Designing a minibinder against a fungal gluconokinase

The target is gluconokinase from Leotiomycetes, an enzyme that phosphorylates gluconate. The site is a largely helical surface where nonpolar side chains lie among charged and polar ones, with loops at its edges.

Target sequence: MKHIIVVFGPSGCGKSTVGKFLHENREFEFLESDQYQPKESVEKMKSGSSLNGLDHAVWLRELSQASIDATSKHEVVVVSCSALKRTHRNIFRPAVIDHNKSNERQHSNSKIKLHFLFLQICEKNAEILVEQRQLRDGDYMPMDLVRNQFQTLEVPRSGTKGELSIDCTIIDAGKGVEWMLKSVEDILEAFLS

Starting binder, 94 residues: SEKSEYEVLKELAEKLSSFFNLSILLIVVIEAVEDAEDEEELEEYKKLGELIASKIKKVVEEEEDEEIEEEMEEILEEFMEALDEEIEKKRKKQ

The predicted pose of the binder on its target:
């Protein structure tokens, strides 16, 4: 059984911190979604052309496929992606379904289990952490962008058909990095066994 | 002749058959509705989304594993809810 763990949430929630921690301490493969953005996406912030939609499809497909391909060499692959909307998270689910269906005819040990970790943080705390990063590293991010991300965010829901009952777990990212990383370790220990 | 994004997506929807590839196309159509500038464009992408959804339904119906079929059906329902929501948002702002 192989595993893909998608760590998601708004900017400032700690996605890269979790991914780097797991890579360094568990030797999990770590993929960042930013490395898969098409070069043309940057240019298209200028124009908003219809080619923009097809470039999104290419990016979404490349990230999902790269995550699956990485499981050929690694038992566990961690992917950081903002994935603020449920449709963004639903990029990975069909890819894994098709992969696993294809493998039923070949090798059962190549099957992938998909899991999502939502790094939950309130907007006020996210603004504070983004501001601290700007002061420390000089990486500017407008507060309007942070607020827009929270307006876009579709929090995974509870309930029989909600993501929290299927494949998603909430991690409290608002109590500090050590708490968050311990929570991630505890959840992954239960999941990966 | 140069093909529009709509025409390219329609041709891909006619040729592609996997759950993953059709799902990607449906996500792109949902985004195109979000960016639509007028009612004519909105209606075109709505119809294309319905066409892609009908193809996904056929793939779902062919699935023999009941647990997998239910998972695929729920994902399709979520896509269609997202499509309907984007269409409603656009029509309320007109």
């Amino acid at each position: 059984m192989k595993h893909i763990i998608v760590v998601f949430g708004p900017s400032g929630c700690g996605k890269s911190t979790v991914g780097k921690f797991l890579h360094e301490n568990r030797e999990f493969e770590f993929l960042e979604s930013d490395q898969y953005q098409p070069k043309e996406s940057v240019e298209k912030m200028k124009s908003g052309s219809s080619l923009n939609g097809l470039d999104h499809a290419v990016w979404l497909r490349e990230l999902s496929q790269a995550s699956i391909d990485a499981t050929s060499k690694h038992e566990v692959v961690v992917v950081s992606c903002s994935a603020l909307k449920r449709t963004h998270r639903n990029i990975f689910r069909p890819a894994v379904i098709d992969h696993n269906k294809s493998n039923e005819r070949q090798h059962s040990n190549s099957k992938i289990k998909l899991h999502f970790l939502f790094l939950q943080i309130c907007e006020k705390n996210a603004e504070i952490l983004v501001e601290q990063r700007q002061l420390r590293d000089g990486d500017y991010m407008p507060m309007d962008l942070v607020r827009n991300q929270f307006q876009t965010l579709e929090v995974p829901r509870s309930g029989t058909k909600g993501e929290l009952s299927i494949d998603c777990t909430i991690i409290d990212a608002g109590k500090g990095v050590e708490w968050m990383l311990k929570s991630v370790e505890d959840i992954l220990e239960a999941f990966l066994s | 002749s140069e093909k529009s994004e709509y025409e390219v997506l329609k041709e891909l929807a006619e040729k592609l058959s996997s759950f993953f590839n059709l799902s990607i196309l449906l996500i792109v159509v949902i985004e195109a509705v979000e960016d639509a500038e007028d009612e004519e464009e909105l209606e075109e992408y709505k119809k294309l989304g319905e066409l892609i959804a009908s193809k996904i339904k056929k793939v779902v119906e062919e699935e023999e594993d009941e647990e997998i079929e239910e998972e695929m059906e729920e994902i399709l329902e979520e896509f269609m809810e997202a499509l309907d929501e984007e269409i409603e948002k656009k029509r309320k702002k007109q």

All structures and outcomes here are computed, so any change in binding is a prediction and not a measurement. Each variant carries mutations in the binder and is compared with the template, the best design so far.

1. Q: What does V28A, in helix 2, do to the starting design? A: The modelled interface improves. Valine rests against target G53 and A57, whereas alanine only grazes them and L54. Binder E5 now meets target N52 and hydrogen-bonds to the backbone of G53 and L54, although binder E78 loses its packing against target R86. The smaller side chain probably lets helix 1 settle closer. This variant becomes the template.

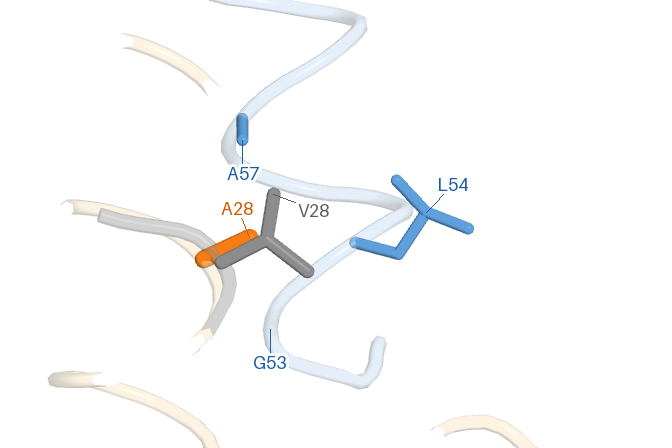
V28A beside target G53, L54 and A57, with the old side chain gray, the new one orange and target residues blue. Throughout, dashed lines are the polar contacts of just the one model drawn; only those that persist from model to model count as bonds in the text.

2. Q: What follows from E74N, E78D and F79I, all in helix 4? A: The ranking holds level. Binder N74 gives up a salt bridge to target K161, while D78 trades a hydrogen bond to target N90 for a salt bridge to R86. Isoleucine at 79 touches target N90 as phenylalanine does. The gains and losses may cancel, and the template stays.

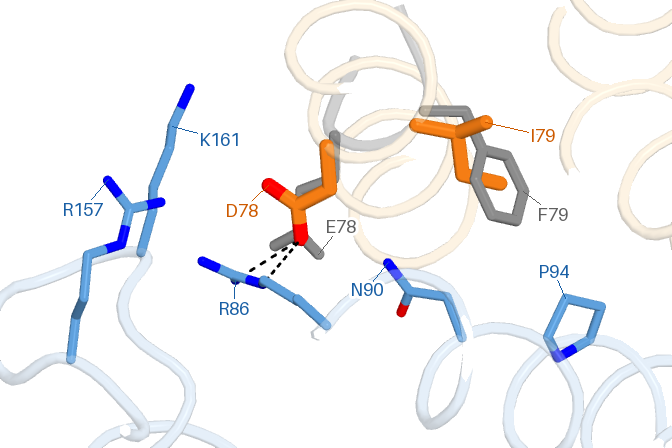
E78D and F79I with target R86, N90, P94, R157 and K161.

3. Q: How do E5D, I24L and E81A fare, spread over three helices? A: There is no clear predicted change. The shorter D5 hydrogen-bonds to target N52 in place of the G53 and L54 backbone, and A81 cannot keep the salt bridge to target R157. Binder L24 retains target A57, R61 and I91 and adds L60, perhaps offsetting those losses. None is kept.

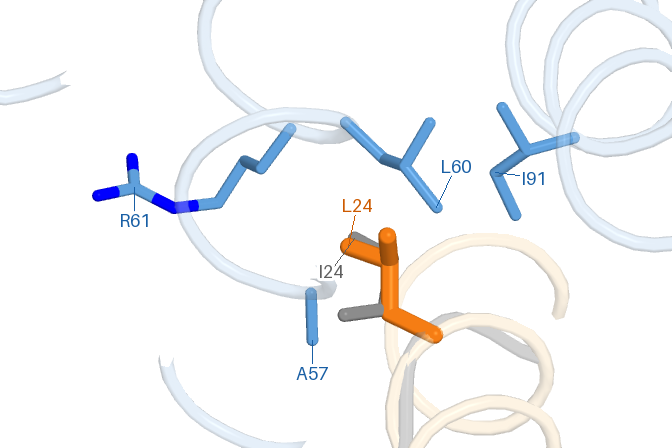
I24L among target A57, L60, R61 and I91.

4. Q: What happens with A28L, in helix 2? A: The result is a large predicted loss. Leucine makes fuller contact with target G53, L54 and A57, but binder E5 loses target N52 and its backbone hydrogen bonds to G53 and L54. As with valine, bulk here seems to hold helix 1 away, so more local contact can cost contacts elsewhere. Alanine stays.

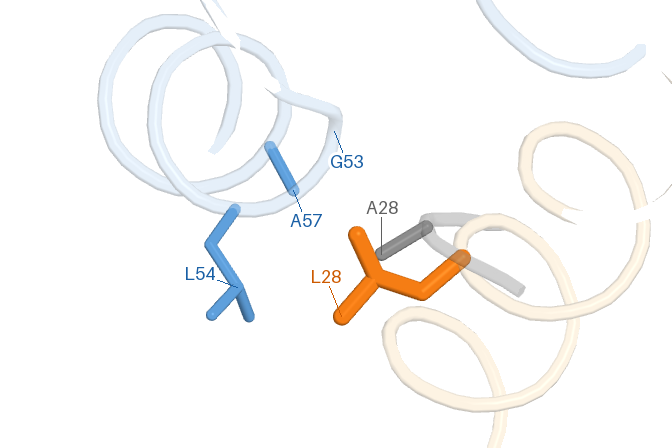
A28L facing target G53, L54 and A57.

5. Q: Where do L9I in helix 1 and I24V and I27R in helix 2 leave the design? A: It ranks higher. Binder I9 still touches target L54, and V24 keeps target A57, R61 and I91. R27 preserves the contacts with target T87 and I91, reaches H88 and hydrogen-bonds to T87, despite the like charge of target K85 nearby. Binder E5 and V8 also pick up target L51, while E31 loses a hydrogen bond to target H88. Arginine's long stem and polar tip may suit this mixed surface, but no mutation can be credited alone. All three enter the template.

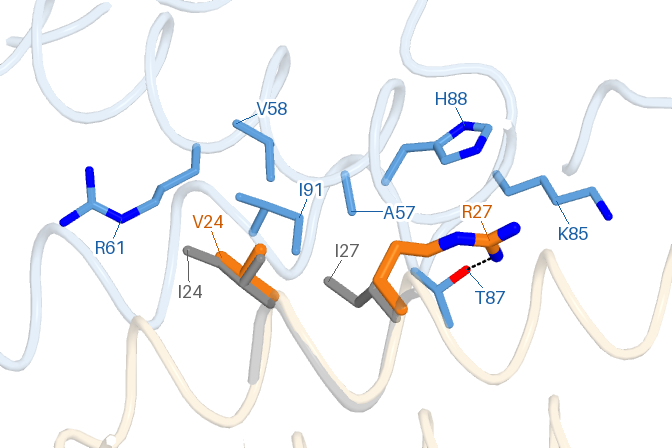
I27R and I24V with target A57, V58, R61, K85, T87, H88 and I91.

6. Q: What comes of L25P in helix 2, with F79L and E86M in helix 4? A: The modelled interface deteriorates sharply, and the binder cannot be placed reliably. In the template, L25 skims target L54, F79 lies against target T87 and N90, and E86 pairs with target K85. Proline may disrupt the helix, and methionine cannot form that salt bridge, but the causes cannot be separated. The variant is dropped.

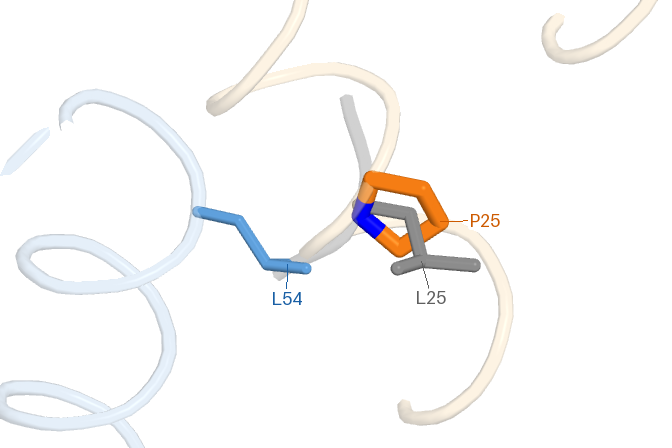
L25P near target L54, with the variant laid onto the earlier design's pose.

7. Q: What is the effect of F20Y and R27D in helix 2, plus E78Q in helix 4? A: The predicted effect is neutral. Binder Y20 keeps most of the ring's contacts and adds hydrogen bonds to target S64 and the backbone of R61 and Q65. D27 still hydrogen-bonds to target T87 but packs only against I91, and Q78 loses the salt bridge to target R86. A positive charge at 27 therefore seems dispensable, at least in this combination. The template stands.

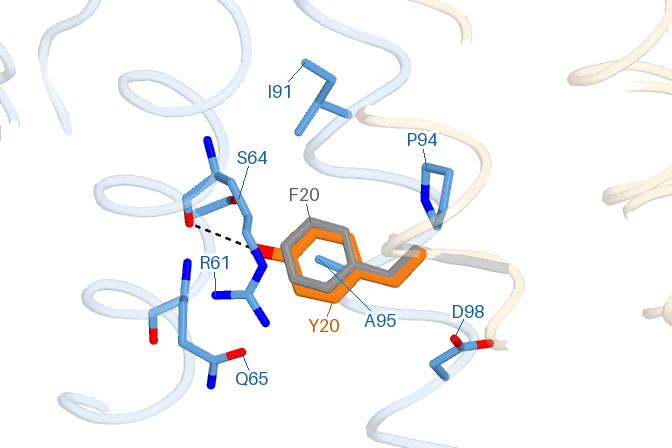
F20Y amid target R61, S64, Q65, I91, P94, A95 and D98.

8. Q: How does the design respond to E63L, in a loop? A: It ranks far lower. Glutamate lies against target K101 and forms a salt bridge with it, while leucine finds no lasting partner. With no other mutation involved, the lost charge pair is a likely cause, though leucine may also unsettle the loop. E63 is retained.

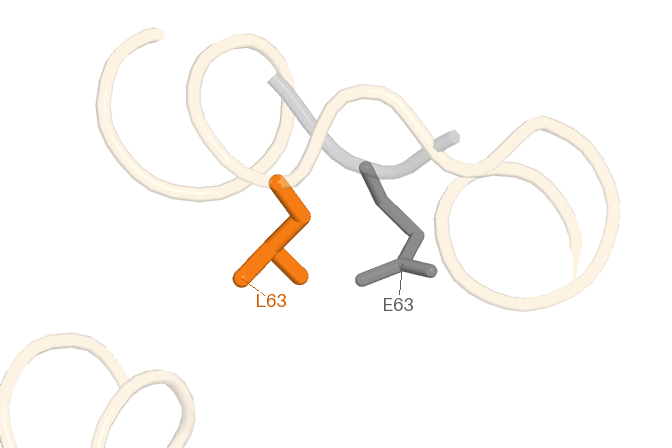
E63L, with the old binder laid onto the new pose and no target residue close enough to draw.

9. Q: What about E2R near the N-terminus, F19W in helix 2 and I75W in helix 4? A: The predicted effect is strongly negative. Binder R2 loses a faint touch on target S47 to S49. W19 keeps target P94 but loses I97 and the backbone hydrogen bond to D98, while W75 exchanges target P94 for R93. Binder M72 also leaves target I97. The tryptophans may crowd this patch, although neither is tested alone. The template is unchanged.

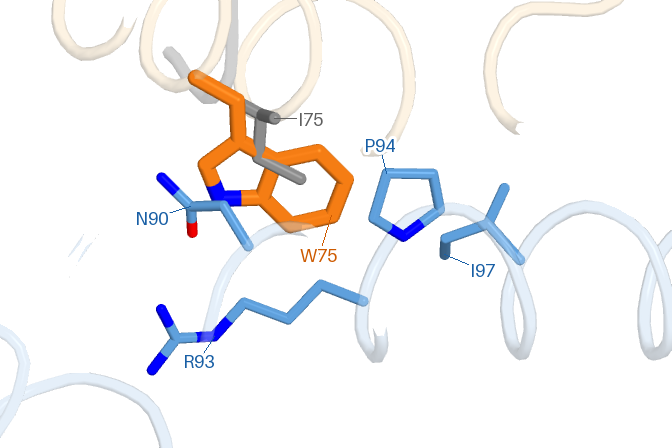
I75W with target N90, R93, P94 and I97.

10. Q: What does E74Q do in helix 4? A: The ranking is much the same. Glutamine stays against target K161, as glutamate does, and adds a hydrogen bond to its backbone. This position apparently does not need a charge. The template keeps E74.

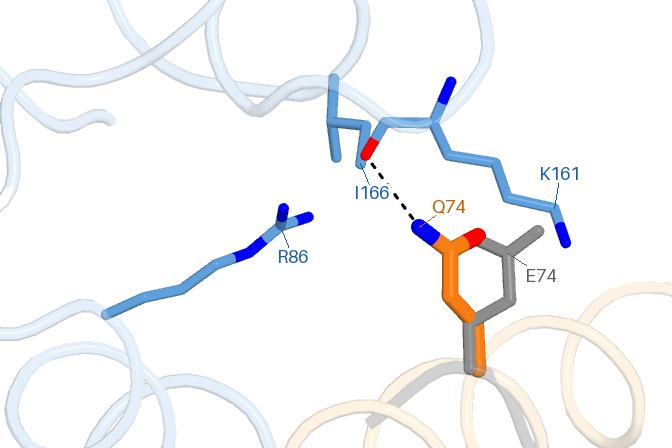
E74Q near target R86, K161 and I166.

11. Q: And D35E, in helix 2? A: The prediction shows neither gain nor loss. Aspartate brushes target N52, and the longer glutamate brushes G53 too, which suggests a peripheral position. Binder V8 loses target L51 and E63 loses its packing against target K101, with no evident cost. D35 remains.

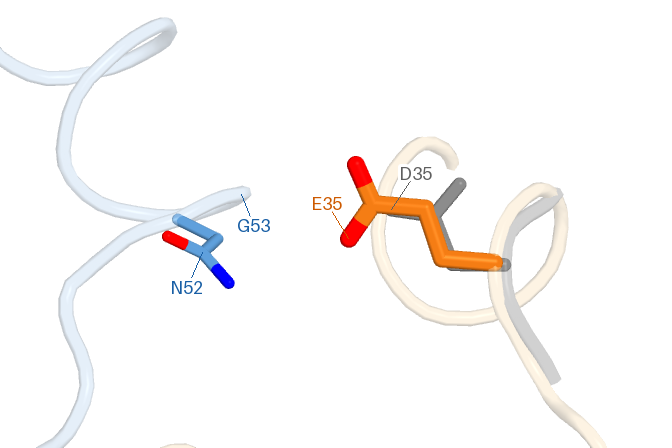
D35E beside target N52 and G53.

12. Q: What results from L12E in helix 1, with E31N and E34W in helix 2? A: A steep predicted loss follows, with no dependable binding arrangement. In the template, L12 lightly touches target L54, E31 meets target G53 and hydrogen-bonds to H56, and E34 pairs with target K85. Adding a charge near a leucine, shortening a hydrogen-bonding side chain and removing a salt bridge could each contribute. None is carried forward.

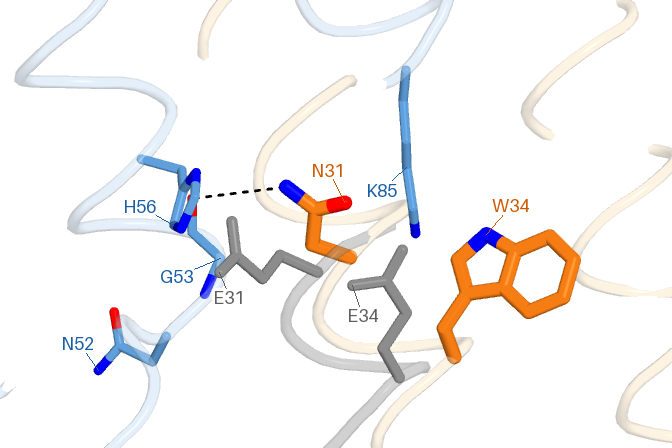
E31N and E34W with target N52, G53, H56 and K85.

13. Q: How does E63P in the loop fare alongside I75V and E78K in helix 4? A: The variant ranks much lower, and its position on the target is uncertain. Proline removes the acid that pairs with target K101, valine shortens a side chain resting on target N90 and P94, and lysine replaces the partner of target R86 with a like charge. The result fits that of E63L, but any of the three may contribute. The template stays.

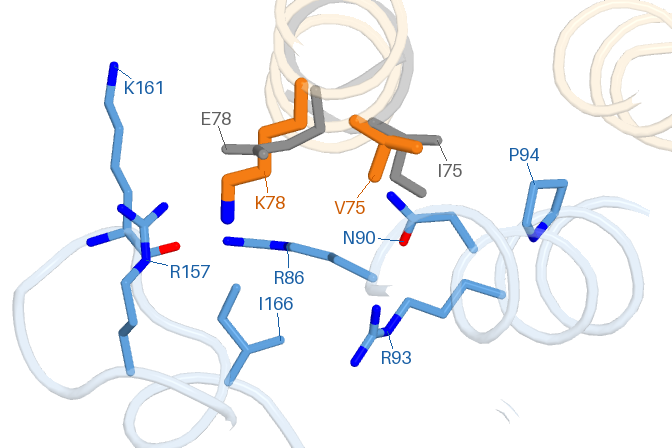
I75V and E78K near target R86, N90, R93, P94, R157, K161 and I166, with the variant laid onto the earlier design's pose.

14. Q: What does V8F bring to helix 1? A: The modelled interface is about as good as before. Phenylalanine touches the same target leucines as valine, L51 and L54. There seems to be room for the ring but little reward for it, and V8 is kept.

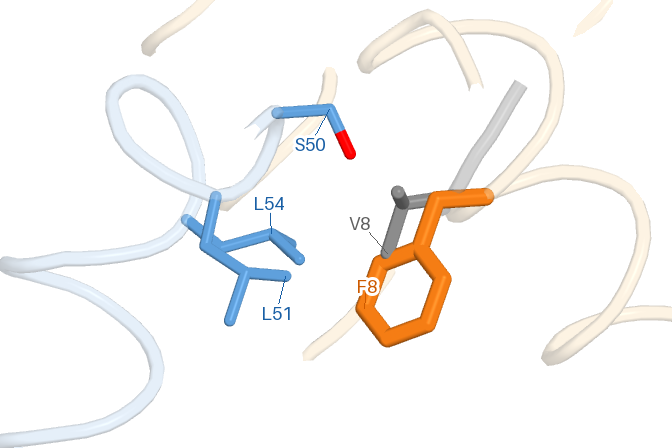
V8F beside target S50, L51 and L54.

15. Q: What happens with A28G, in helix 2? A: The predicted effect is negligible. Alanine contacts target L54, while glycine only skims G53, L54 and A57. Binder R27 gains target A57, and E5 loses target L51. Alongside the valine and leucine results, this suggests that smallness matters most at 28. Alanine remains.

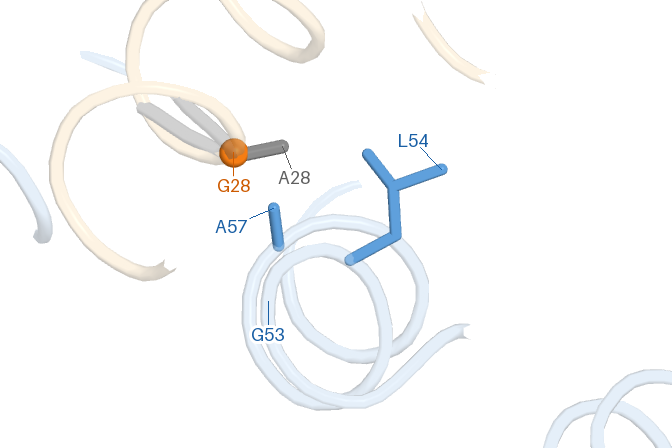
A28G facing target G53, L54 and A57.

16. Q: What follows from S18D, in the loop before helix 2? A: The variant ranks level with the template. Serine has only slight contact with target D98, and aspartate puts a like charge near it. Binder V8 also loses target L51. The contacts do not explain why there is no apparent penalty. S18 stays.

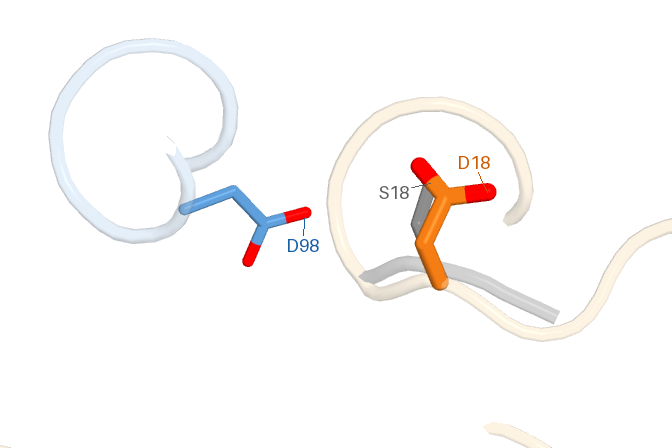
S18D near target D98.

The best design overall is variant 5, carrying L9I, I24V, I27R and V28A. It ranks far higher than the start, and its interface is predicted with confidence.

Final binder: SEKSEYEVIKELAEKLSSFFNLSVLLRAVIEAVEDAEDEEELEEYKKLGELIASKIKKVVEEEEDEEIEEEMEEILEEFMEALDEEIEKKRKKQ

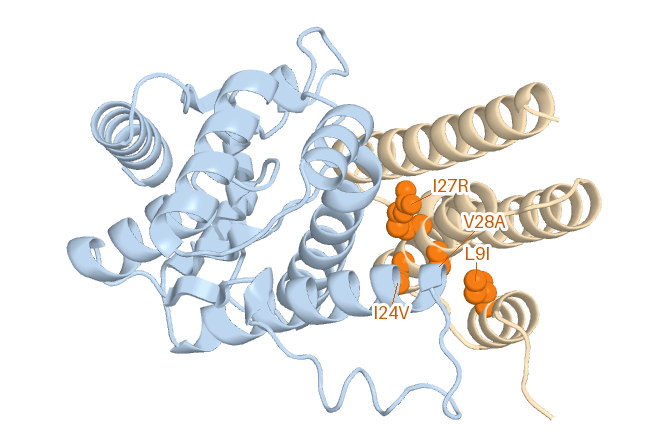
The whole final complex, with the target pale blue, the binder pale orange and side chains that differ from the start as orange spheres.

What does this target want from a binder? The predictions favor a nonpolar center, with binder F19 and F20 around target P94, I97 and D98, a medium aliphatic residue at 24 against target A57 and I91, and M72 and I75 by target I97 and P94. They favor a very small residue at 28, apparently so that binder E5 can reach the backbone of target G53 and L54, with nonpolar residues at 8 and 9 beside target L54. At 27, arginine's mix of packing and hydrogen bonding to target T87 is compatible, though not shown to be required.

Around that center, the predictions favor acids facing the target's basic residues. The clearest case is binder E63 with target K101, while the evidence is weaker for E34 and E86 with target K85 and for E78 with target R86. They argue against bulk at 28 and a nonpolar residue at 63. Less certainly, since these come only in combinations, they disfavor proline at 25, tryptophan at 19 or 75, lysine at 78, and replacing E31 and E34.